A nanobody against the bacterial UPF0434 protein GX714_00195

The surface that this nanobody covered on its target, the bacterial UPF0434 protein GX714_00195, had three parts: a largely hydrophobic helix near the amino terminus, a loop bearing two lysines, and a hydrophobic loop farther along the chain. Every structure and binding effect here came from computation, and none was measured in an experiment.

The target sequence was: MLNEELLAILACPACKSKVELVADRWLVCQNAECRRKYPIRDEIPIMLVEEGTKYIDVSPEDIAGMEP

The starting nanobody, numbered sequentially rather than by an antibody scheme, was: QLQLVESGGGLVQAGGSLRLSCTASGSTDRMGWFRQGPGKEREFVASIQDDGISTYYVDSVKGRFTISRDNAKNTLYLQMNSLKSEDTAVYYCAAVTAIRPIPSLHWGKGTRVTVSS

Predicted complex (target, then binder):
Amino acid sequence: MLNEELLAILACPACKSKVELVADRWLVCQNAECRRKYPIRDEIPIMLVEEGTKYIDVSPEDIAGMEP
Amino acid sequence: QLQLVESGGGLVQAGGSLRLSCTASGSTDRMGWFRQGPGKEREFVASIQDDGISTYYVDSVKGRFTISRDNAKNTLYLQMNSLKSEDTAVYYCAAVTAIRPIPSLHWGKGTRVTVSS
């Protein structure tokens, strides 16, 4: 698990906005115009712009139920 | 190993100013300041991206504190103005050095700031 202090300093690699941890498995960019989400696989956040782009059109509510 | 060395802490009257510095021994990605007040958990204060432009502040310091960095010197700064007694804390420099495979958060030893009435 990413700890709270690390989460406070992490930022979206595309737009530099804050990210929020969702369902312990996703880092969700808080910029409504960016909308990227980054999966956490095997405790590793995949913080790549290309990866986050895949999930732009998935709502934050729907991402919570998706397999990362 | 990345080392972070803070300086600039001290005793200051309420309403006064201090400037904290943190020198990193190598290149960093995001950097930031955290603080731990008496009897409290360590809390986020401010962060700045490696571009030196993208900044975030906790609401209680917005308009009073300014984070900046000089990447040529591997140095992070915190300009603290209009200080209040609730700003009394040990201030810690923090840096992220790698996002993949696992982001690592590195800490300085802290510098004490005491704001007196």
């Amino acid at each position: 698990m990413l700890n709270e202090e690390l989460l406070a300093i992490l930022a979206c690699p595309a737009c530099k906005s804050k990210v929020e941890l969702v369902a312990d498995r996703w880092l969700v960019c808080q910029n409504a115009e960016c909308r990227r989400k980054y999966p956490i696989r095997d405790e590793i956040p995949i913080m790549l712009v290309e990866e986050g782009t895949k999930y732009i059109d998935v709502s934050p509510e729907d991402i919570a139920g998706m397999e990362p | 190993q990345l080392q972070l060395v803070e300086s600039g802490g001290g005793l200051v009257q309420a309403g006064g100013s201090l400037r904290l510095s943190c020198t990193a021994s190598g290149s960093t990605d995001r950097m930031g300041w955290f603080r731990q007040g008496p009897g409290k958990e360590r809390e986020f204060v401010a962060s700045i991206q490696d571009d030196g432009i993208s900044t975030y502040y906790v609401d209680s310091v917005k308009g009073r504190f300014t984070i900046s960095r000089d990447n040529a010197k591997n140095t992070l700064y915190l300009q603290m103005n209009s200080l209040k007694s609730e700003d009394t804390a040990v201030y810690y420099c923090a840096a992220v050095t790698a996002i993949r495979p696992i982001p690592s958060l590195h800490w300085g030893k802290g510098t004490r700031v005491t704001v007196s009435s």

At the outset, binder Phe34, Phe44, Val96, Leu105 and Trp107 lay against the helix, where binder Arg42 formed a salt bridge with target Glu5. Binder Gln49, Asp50 and Tyr56 met the lysine loop, while Arg100, Ile102 and Pro103 reached the hydrophobic loop. Each mutant was made from, and compared with, the best design up to that point, the parent sequence.

In silico, Arg30→Ile raised affinity for the target. The arginine, in the binder's first variable loop, had lain across target Ile9, Leu10 and Ala11 and hydrogen-bonded to the Ile9 backbone. Isoleucine gave up that bond and Ala11 but still touched Ile9 and Leu10. Binder Phe34 also gained contact with target Ile9 as Leu105 lost it. A compact hydrocarbon probably suited this greasy patch better than a long, charged side chain, and the mutant became the parent sequence.

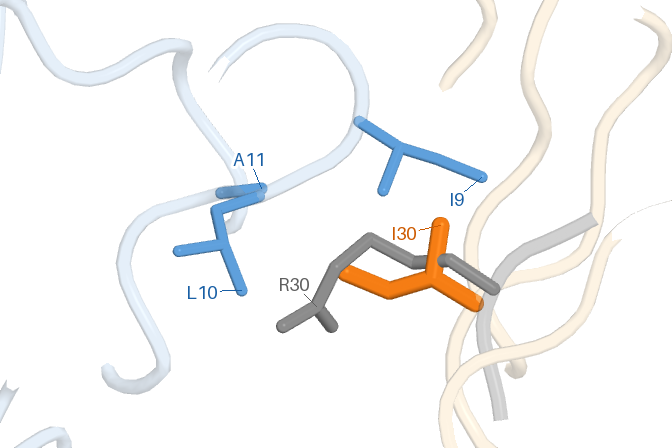
Arg30→Ile is shown with the old side chain in gray, the new one in orange, and target Ile9, Leu10 and Ala11 in blue. These views use one predicted model apiece and draw its polar contacts as dashes; the discussion ignores those that don't recur across predictions.

With Leu105→Lys in place, the target was predicted to be held far more weakly. The leucine had rested on Glu5 and Leu6 of the target helix. The mutant could not be placed reliably, so its contacts were unknown, but the cost of burying a charge beside Leu6 may have outweighed any attraction to Glu5. Leucine stayed.

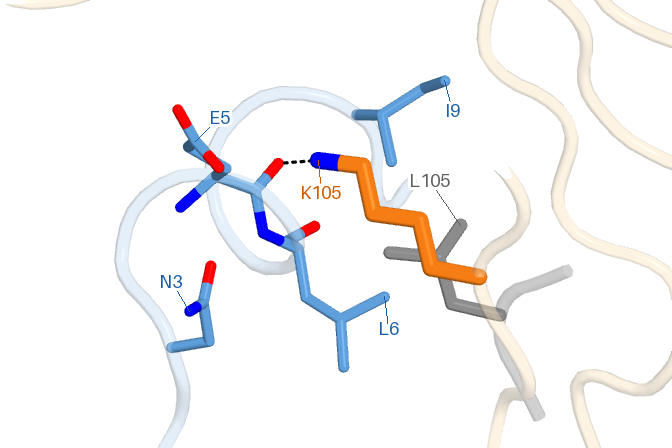
Leu105→Lys is shown beside target Asn3, Glu5, Leu6 and Ile9.

When Tyr56→Trp was introduced, what we saw was roughly steady binding in the model. Both rings lay against target Ser17 and Lys18, although tryptophan lacked the tyrosine's hydrogen bonds to the backbone of Lys16 and Lys18. Perhaps the broader ring made up the difference. The parent sequence kept tyrosine.

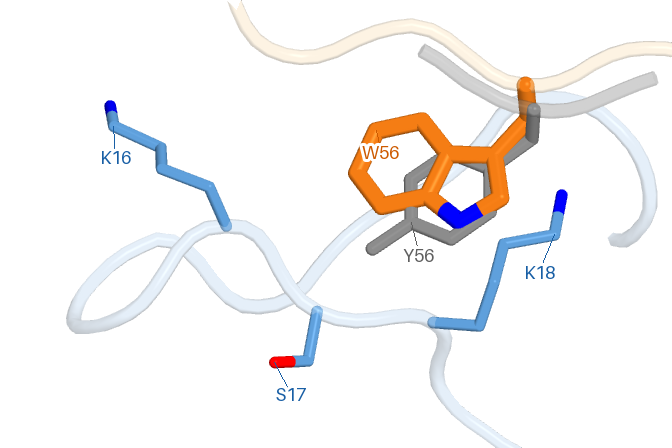
Tyr56→Trp is shown with target Lys16, Ser17 and Lys18.

By computation, Ala98→Leu increased affinity. The alanine, in the binder's third variable loop, had made no lasting contact, whereas leucine reached target Met47, a plausible hydrophobic partner. Binder Ser47 also picked up target Ile9, and binder Val96 picked up Leu6, while binder Pro103 let go of Leu6 and Leu10. The gain may therefore have involved some resettling of the interface. Leu98 was carried forward.

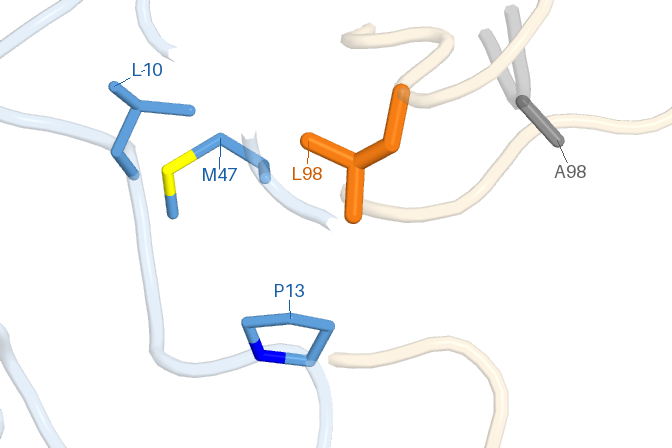
Ala98→Leu is shown with target Leu10, Pro13 and Met47.

With Ile30→Tyr, Gln49→Glu and Ala94→Tyr made together, the predicted hold on the target was far weaker. In the parent sequence, Ile30 had touched target Ile9 and Leu10, Gln49 had leaned on target Lys16, and Ala94 had only grazed Ile9. No dependable arrangement emerged for the mutant. Two new rings near Ile9 might have crowded the helix, but no single change could be blamed, and all were dropped.

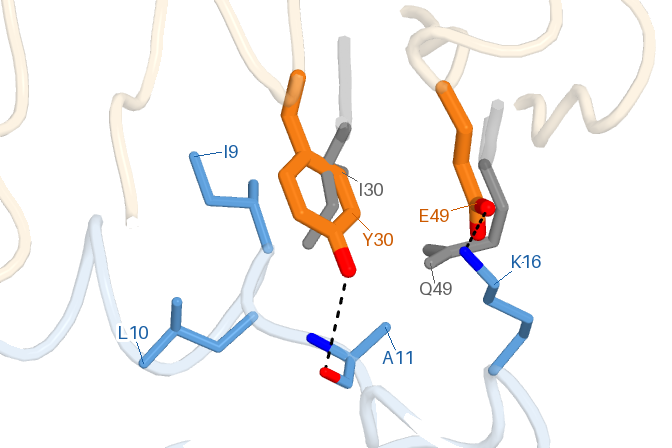
Ile30→Tyr and Gln49→Glu are shown with target Ile9, Leu10, Ala11 and Lys16.

When Ile30→Asp, Asp50→Tyr and Leu98→Asp came in, we saw much looser modelled binding. Binder Asp30 traded the contacts with target Ile9 and Leu10 for a hydrogen bond to the backbone of Ala11, a residue that binder Gln49 now touched too. Position 50 lost its salt bridge to target Lys16, and positions 98 and 103 both lost target Met47. Placing carboxylates against hydrophobic surface seemed a likely cost, though the changes were not separated. None was kept.

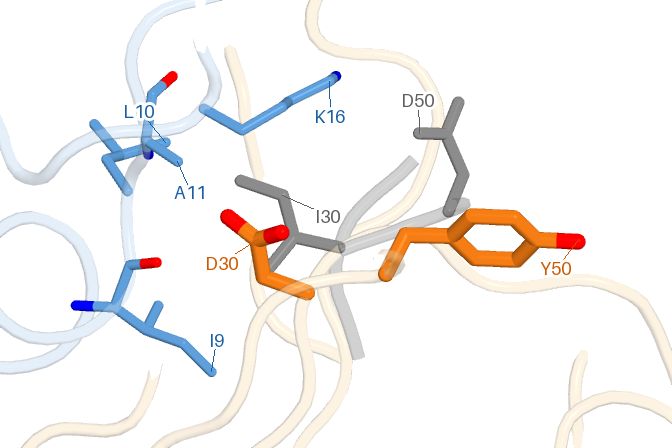
Ile30→Asp and Asp50→Tyr are shown with target Ile9, Leu10, Ala11 and Lys16.

In silico, the combination of Asp50→Ser, Ser54→Thr and Pro101→Gly raised affinity. Ser50 gave up the salt bridge to target Lys16, but Thr54 settled against that lysine, which Ser54 had only brushed. Where Pro101 had made no stable contact, Gly101 formed a backbone-to-backbone hydrogen bond with target Met47. Glycine has both the amide hydrogen and the flexibility that proline lacks, which may have helped, although the credit belonged to the set. Elsewhere, binder Phe44 gained target Ile9 and binder Pro103 regained Leu6 and Leu10, while binder Val96 and Leu98 left Leu6 and Met47, respectively. All three changes entered the parent sequence.

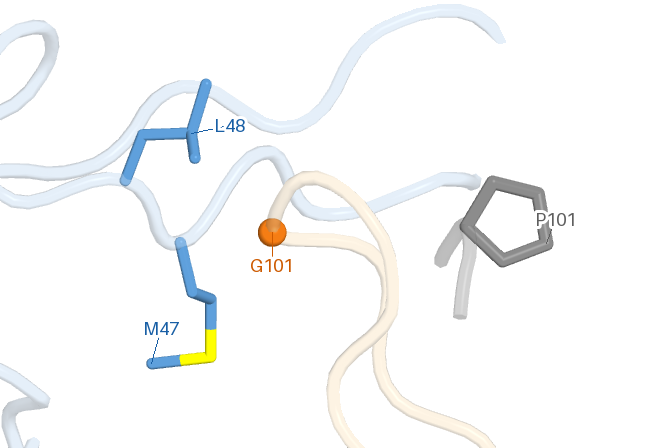
Pro101→Gly is shown with target Met47 and Leu48, with the old binder laid onto the new pose.

With Tyr56→Asp, Gly101→Val and Ile102→Lys in place, the target was expected to be held far more weakly. Asp56 exchanged the tyrosine's hydrogen bond to target Lys16 for a salt bridge with Lys18, and binder Gln49 took up a bond to the Lys16 backbone. Val101 touched target Leu48 but lost the bond to Met47, and Lys102 remained against hydrophobic target Ile44. Binder Phe44 and Val96 both came away from target Ile9. The new polar contacts apparently could not offset the rest, and the mutant was set aside.

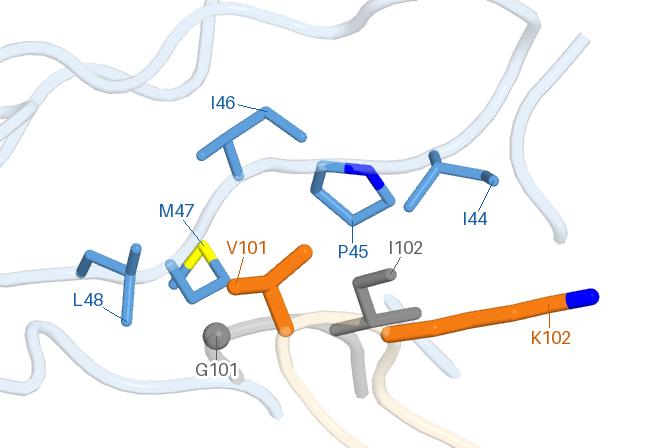
Gly101→Val and Ile102→Lys are shown with target Ile44, Pro45, Ile46, Met47 and Leu48.

When Gly101→Ser was introduced alone, what we saw was looser predicted binding. Serine preserved the backbone bond to target Met47 and added contact with Met47 and Leu48, so the contacts did not explain the decline. Possibly the loop preferred a shape that glycine adopts more easily. Glycine was retained.

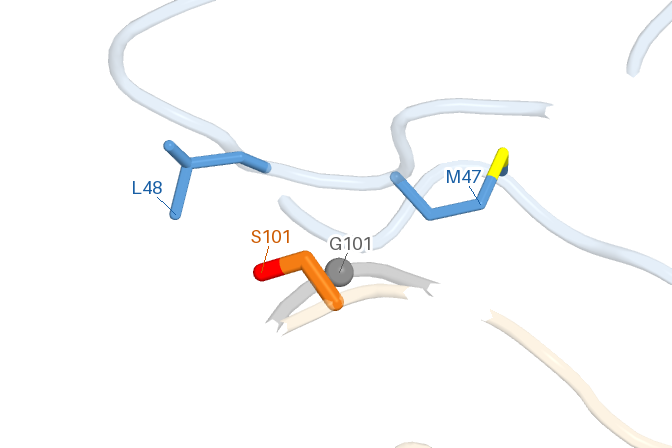
Gly101→Ser is shown beside target Met47 and Leu48.

By computation, Gly101→Asn lowered affinity greatly. Asparagine lay against target Leu48 without the backbone bond to Met47, and binder Phe44 lost target Ile9. A side chain here may have strained the loop and disturbed its seating. The change was not kept.

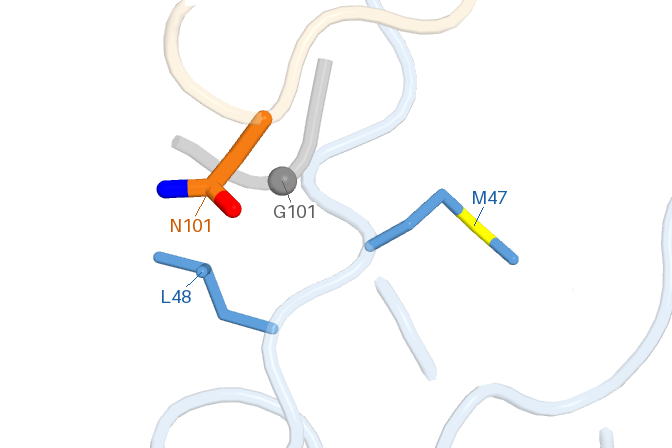
Gly101→Asn is shown beside target Met47 and Leu48.

With Gly101→Leu, the modelled grip on the target was far weaker. Leucine likewise met target Leu48 and lost the Met47 bond, while binder Phe44 and Val96 both parted from target Ile9. Even a hydrophobic side chain seemed unwelcome beside this hydrophobic loop, which pointed to shape more than polarity. The parent sequence stood.

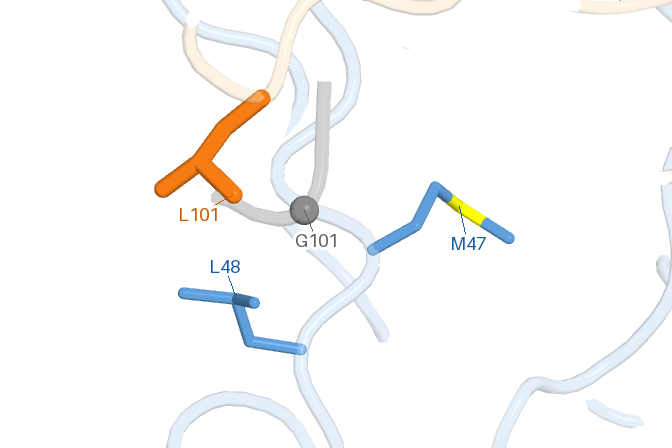
Gly101→Leu is shown beside target Met47 and Leu48.

On introducing Ile30→Pro, we saw looser binding in the prediction. Proline kept target Ile9 but no longer reached Leu10. Binder Phe44 lost target Ile9 and binder Thr54 lost target Lys16, although binder Asp29 gained a salt bridge to that lysine. The short, rigid ring probably covered the hydrophobic patch less well, and isoleucine stayed.

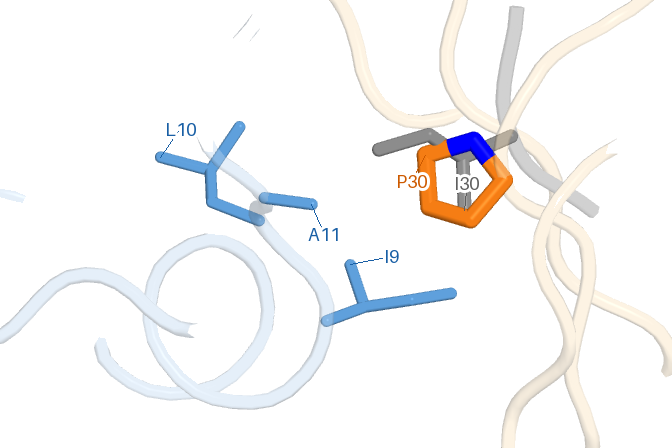
Ile30→Pro is shown with target Ile9, Leu10 and Ala11.

In silico, Thr28→Ser left affinity about where it was. Neither residue made a persistent contact from this part of the first variable loop, so removing a methyl group presumably mattered little. The parent sequence kept threonine.

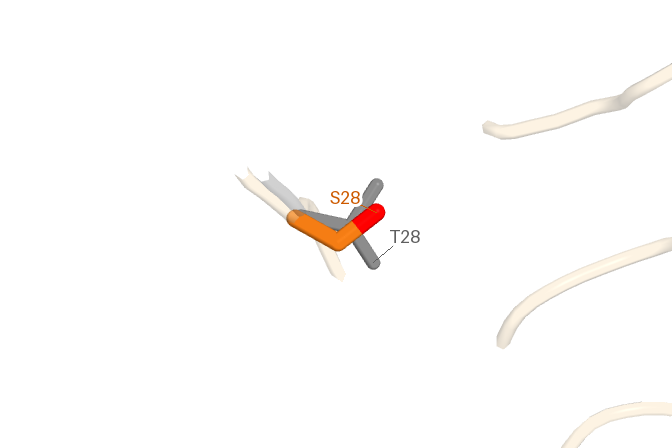
Thr28→Ser is shown with no target residue near enough to be drawn.

With Gln49→Tyr, Val96→Phe and Ile102→Phe combined, the target was predicted to be held far more weakly. Tyr49 stayed on target Lys16, bonded to its backbone and added Ala11. Phe96 spread from target Ile9 onto Leu6 and Leu10, and Phe102 stayed on target Ile44. Binder Leu98 and Leu105 gained Met47 and Ile9, respectively, but binder Ile30 lost Leu10 and Phe44 lost Ile9. The added contacts gave no clear account of so large a drop, though the rings may have displaced a better fit. All three changes were discarded.

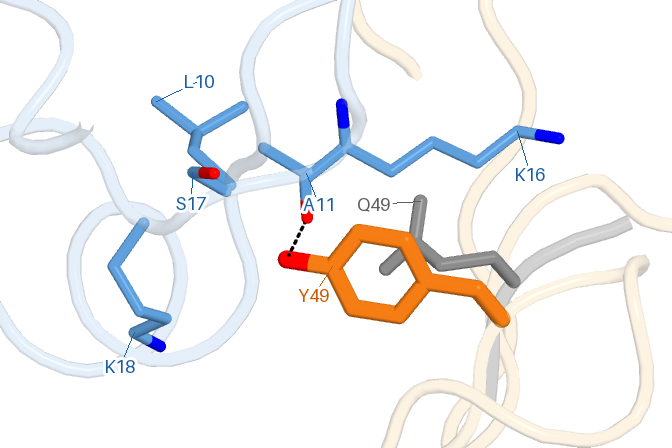
Gln49→Tyr is shown with target Leu10, Ala11, Lys16, Ser17 and Lys18.

When Gln49→Asp was introduced, what we saw was essentially steady computed binding. Aspartate remained against target Lys16 and added a salt bridge to it, while binder Ile30 gained target Ala11. An ion pair often barely repays the cost of shedding water, which may have been the case here. Glutamine remained.

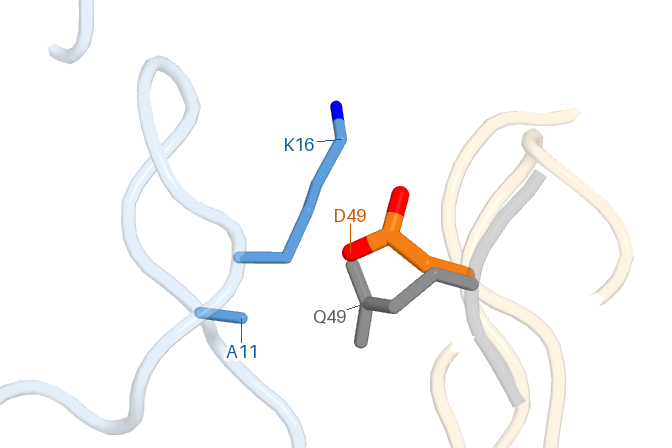
Gln49→Asp is shown with target Ala11 and Lys16.

By computation, Gly101→Val on its own lowered affinity sharply. This time valine kept the backbone bond to target Met47 and touched both Met47 and Leu48. Loss of that bond therefore could not explain every setback at this position. A need for glycine's backbone freedom fitted the whole series better, and glycine stayed.

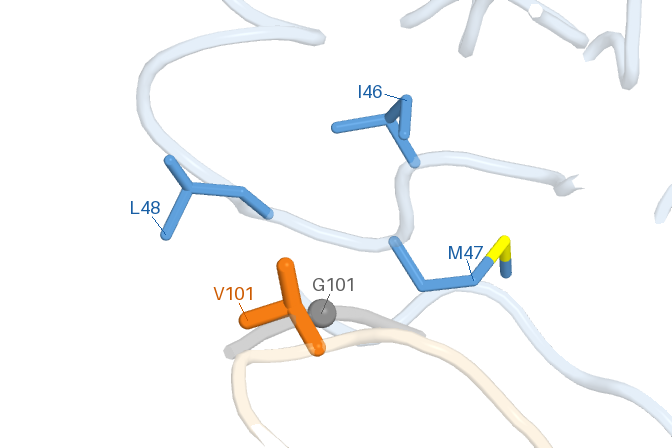
Gly101→Val is shown with target Ile46, Met47 and Leu48.

With Ile99→Thr in place, the target was expected to be held about equally tightly. Although this position lay in the third variable loop, neither side chain engaged the target consistently, which probably explained the tolerance. The change was not carried forward.

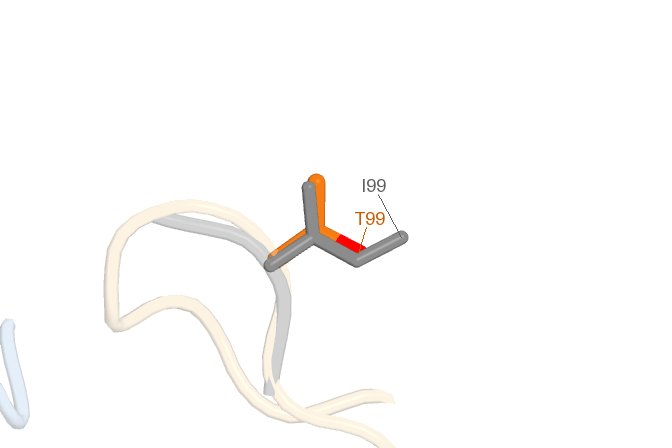
Ile99→Thr is shown with no target residue close enough to appear.

When Pro103→Trp was introduced, we saw much looser predicted binding. Proline had spanned target Leu6 and Leu10 on one side and Pro45 and Met47 on the other. Tryptophan kept only Leu10 and Met47, and binder Phe44 lost target Ile9. The large ring apparently could not nestle between helix and loop as proline had, so proline was kept.

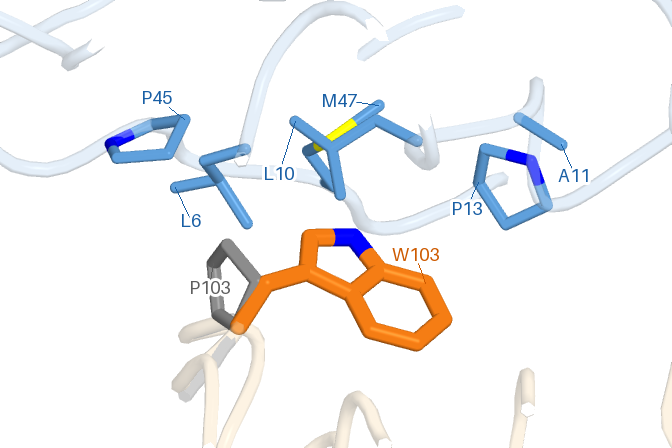
Pro103→Trp is shown with target Leu6, Leu10, Ala11, Pro13, Pro45 and Met47.

The best design overall carried Arg30→Ile, Asp50→Ser, Ser54→Thr, Ala98→Leu and Pro101→Gly. It was predicted to bind far better than the starting nanobody, and its interface was modelled with confidence.

Its sequence was: QLQLVESGGGLVQAGGSLRLSCTASGSTDIMGWFRQGPGKEREFVASIQSDGITTYYVDSVKGRFTISRDNAKNTLYLQMNSLKSEDTAVYYCAAVTLIRGIPSLHWGKGTRVTVSS

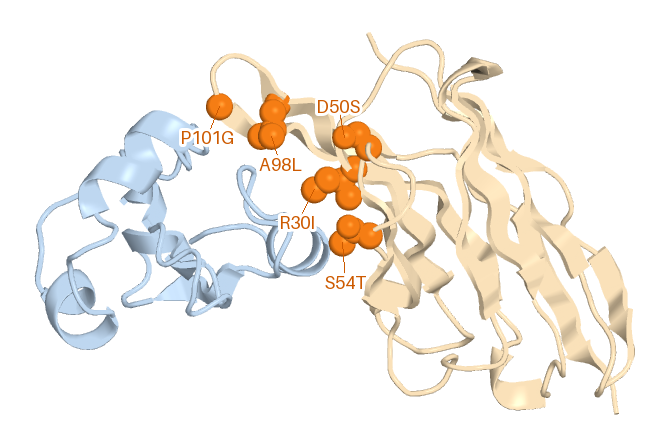
The whole final complex is shown with the target in pale blue, the binder in pale orange, and the side chains that differ from the start as orange spheres.

So what did this target want from a binder? Along its helix, the predictions favored a fitted hydrophobic cover, with binder Ile30 on target Ile9 and Leu10 and binder Leu105 on Glu5 and Leu6. Binder Phe34, Phe44, Val96 and Trp107 completed that cover, and Arg42 paired with target Glu5, though none of these was tested alone. At the hydrophobic loop, they favored glycine at binder position 101, bonded through its backbone to target Met47, and a compact proline at 103, with Ile102 resting on target Ile44. Leucine at 98 helped when it arrived, although its Met47 contact did not persist.

The lysine loop, met by binder Gln49, Thr54 and Tyr56, seemed more forgiving, accepting aspartate at 49 or tryptophan at 56 without clear gain. The predictions argued against replacing glycine at 101, against arginine or proline at 30, tryptophan at 103 or lysine at 105, and against adding several charges or bulky rings at once. On this surface they favored close hydrophobic fit and an unstrained backbone over simply collecting more contacts.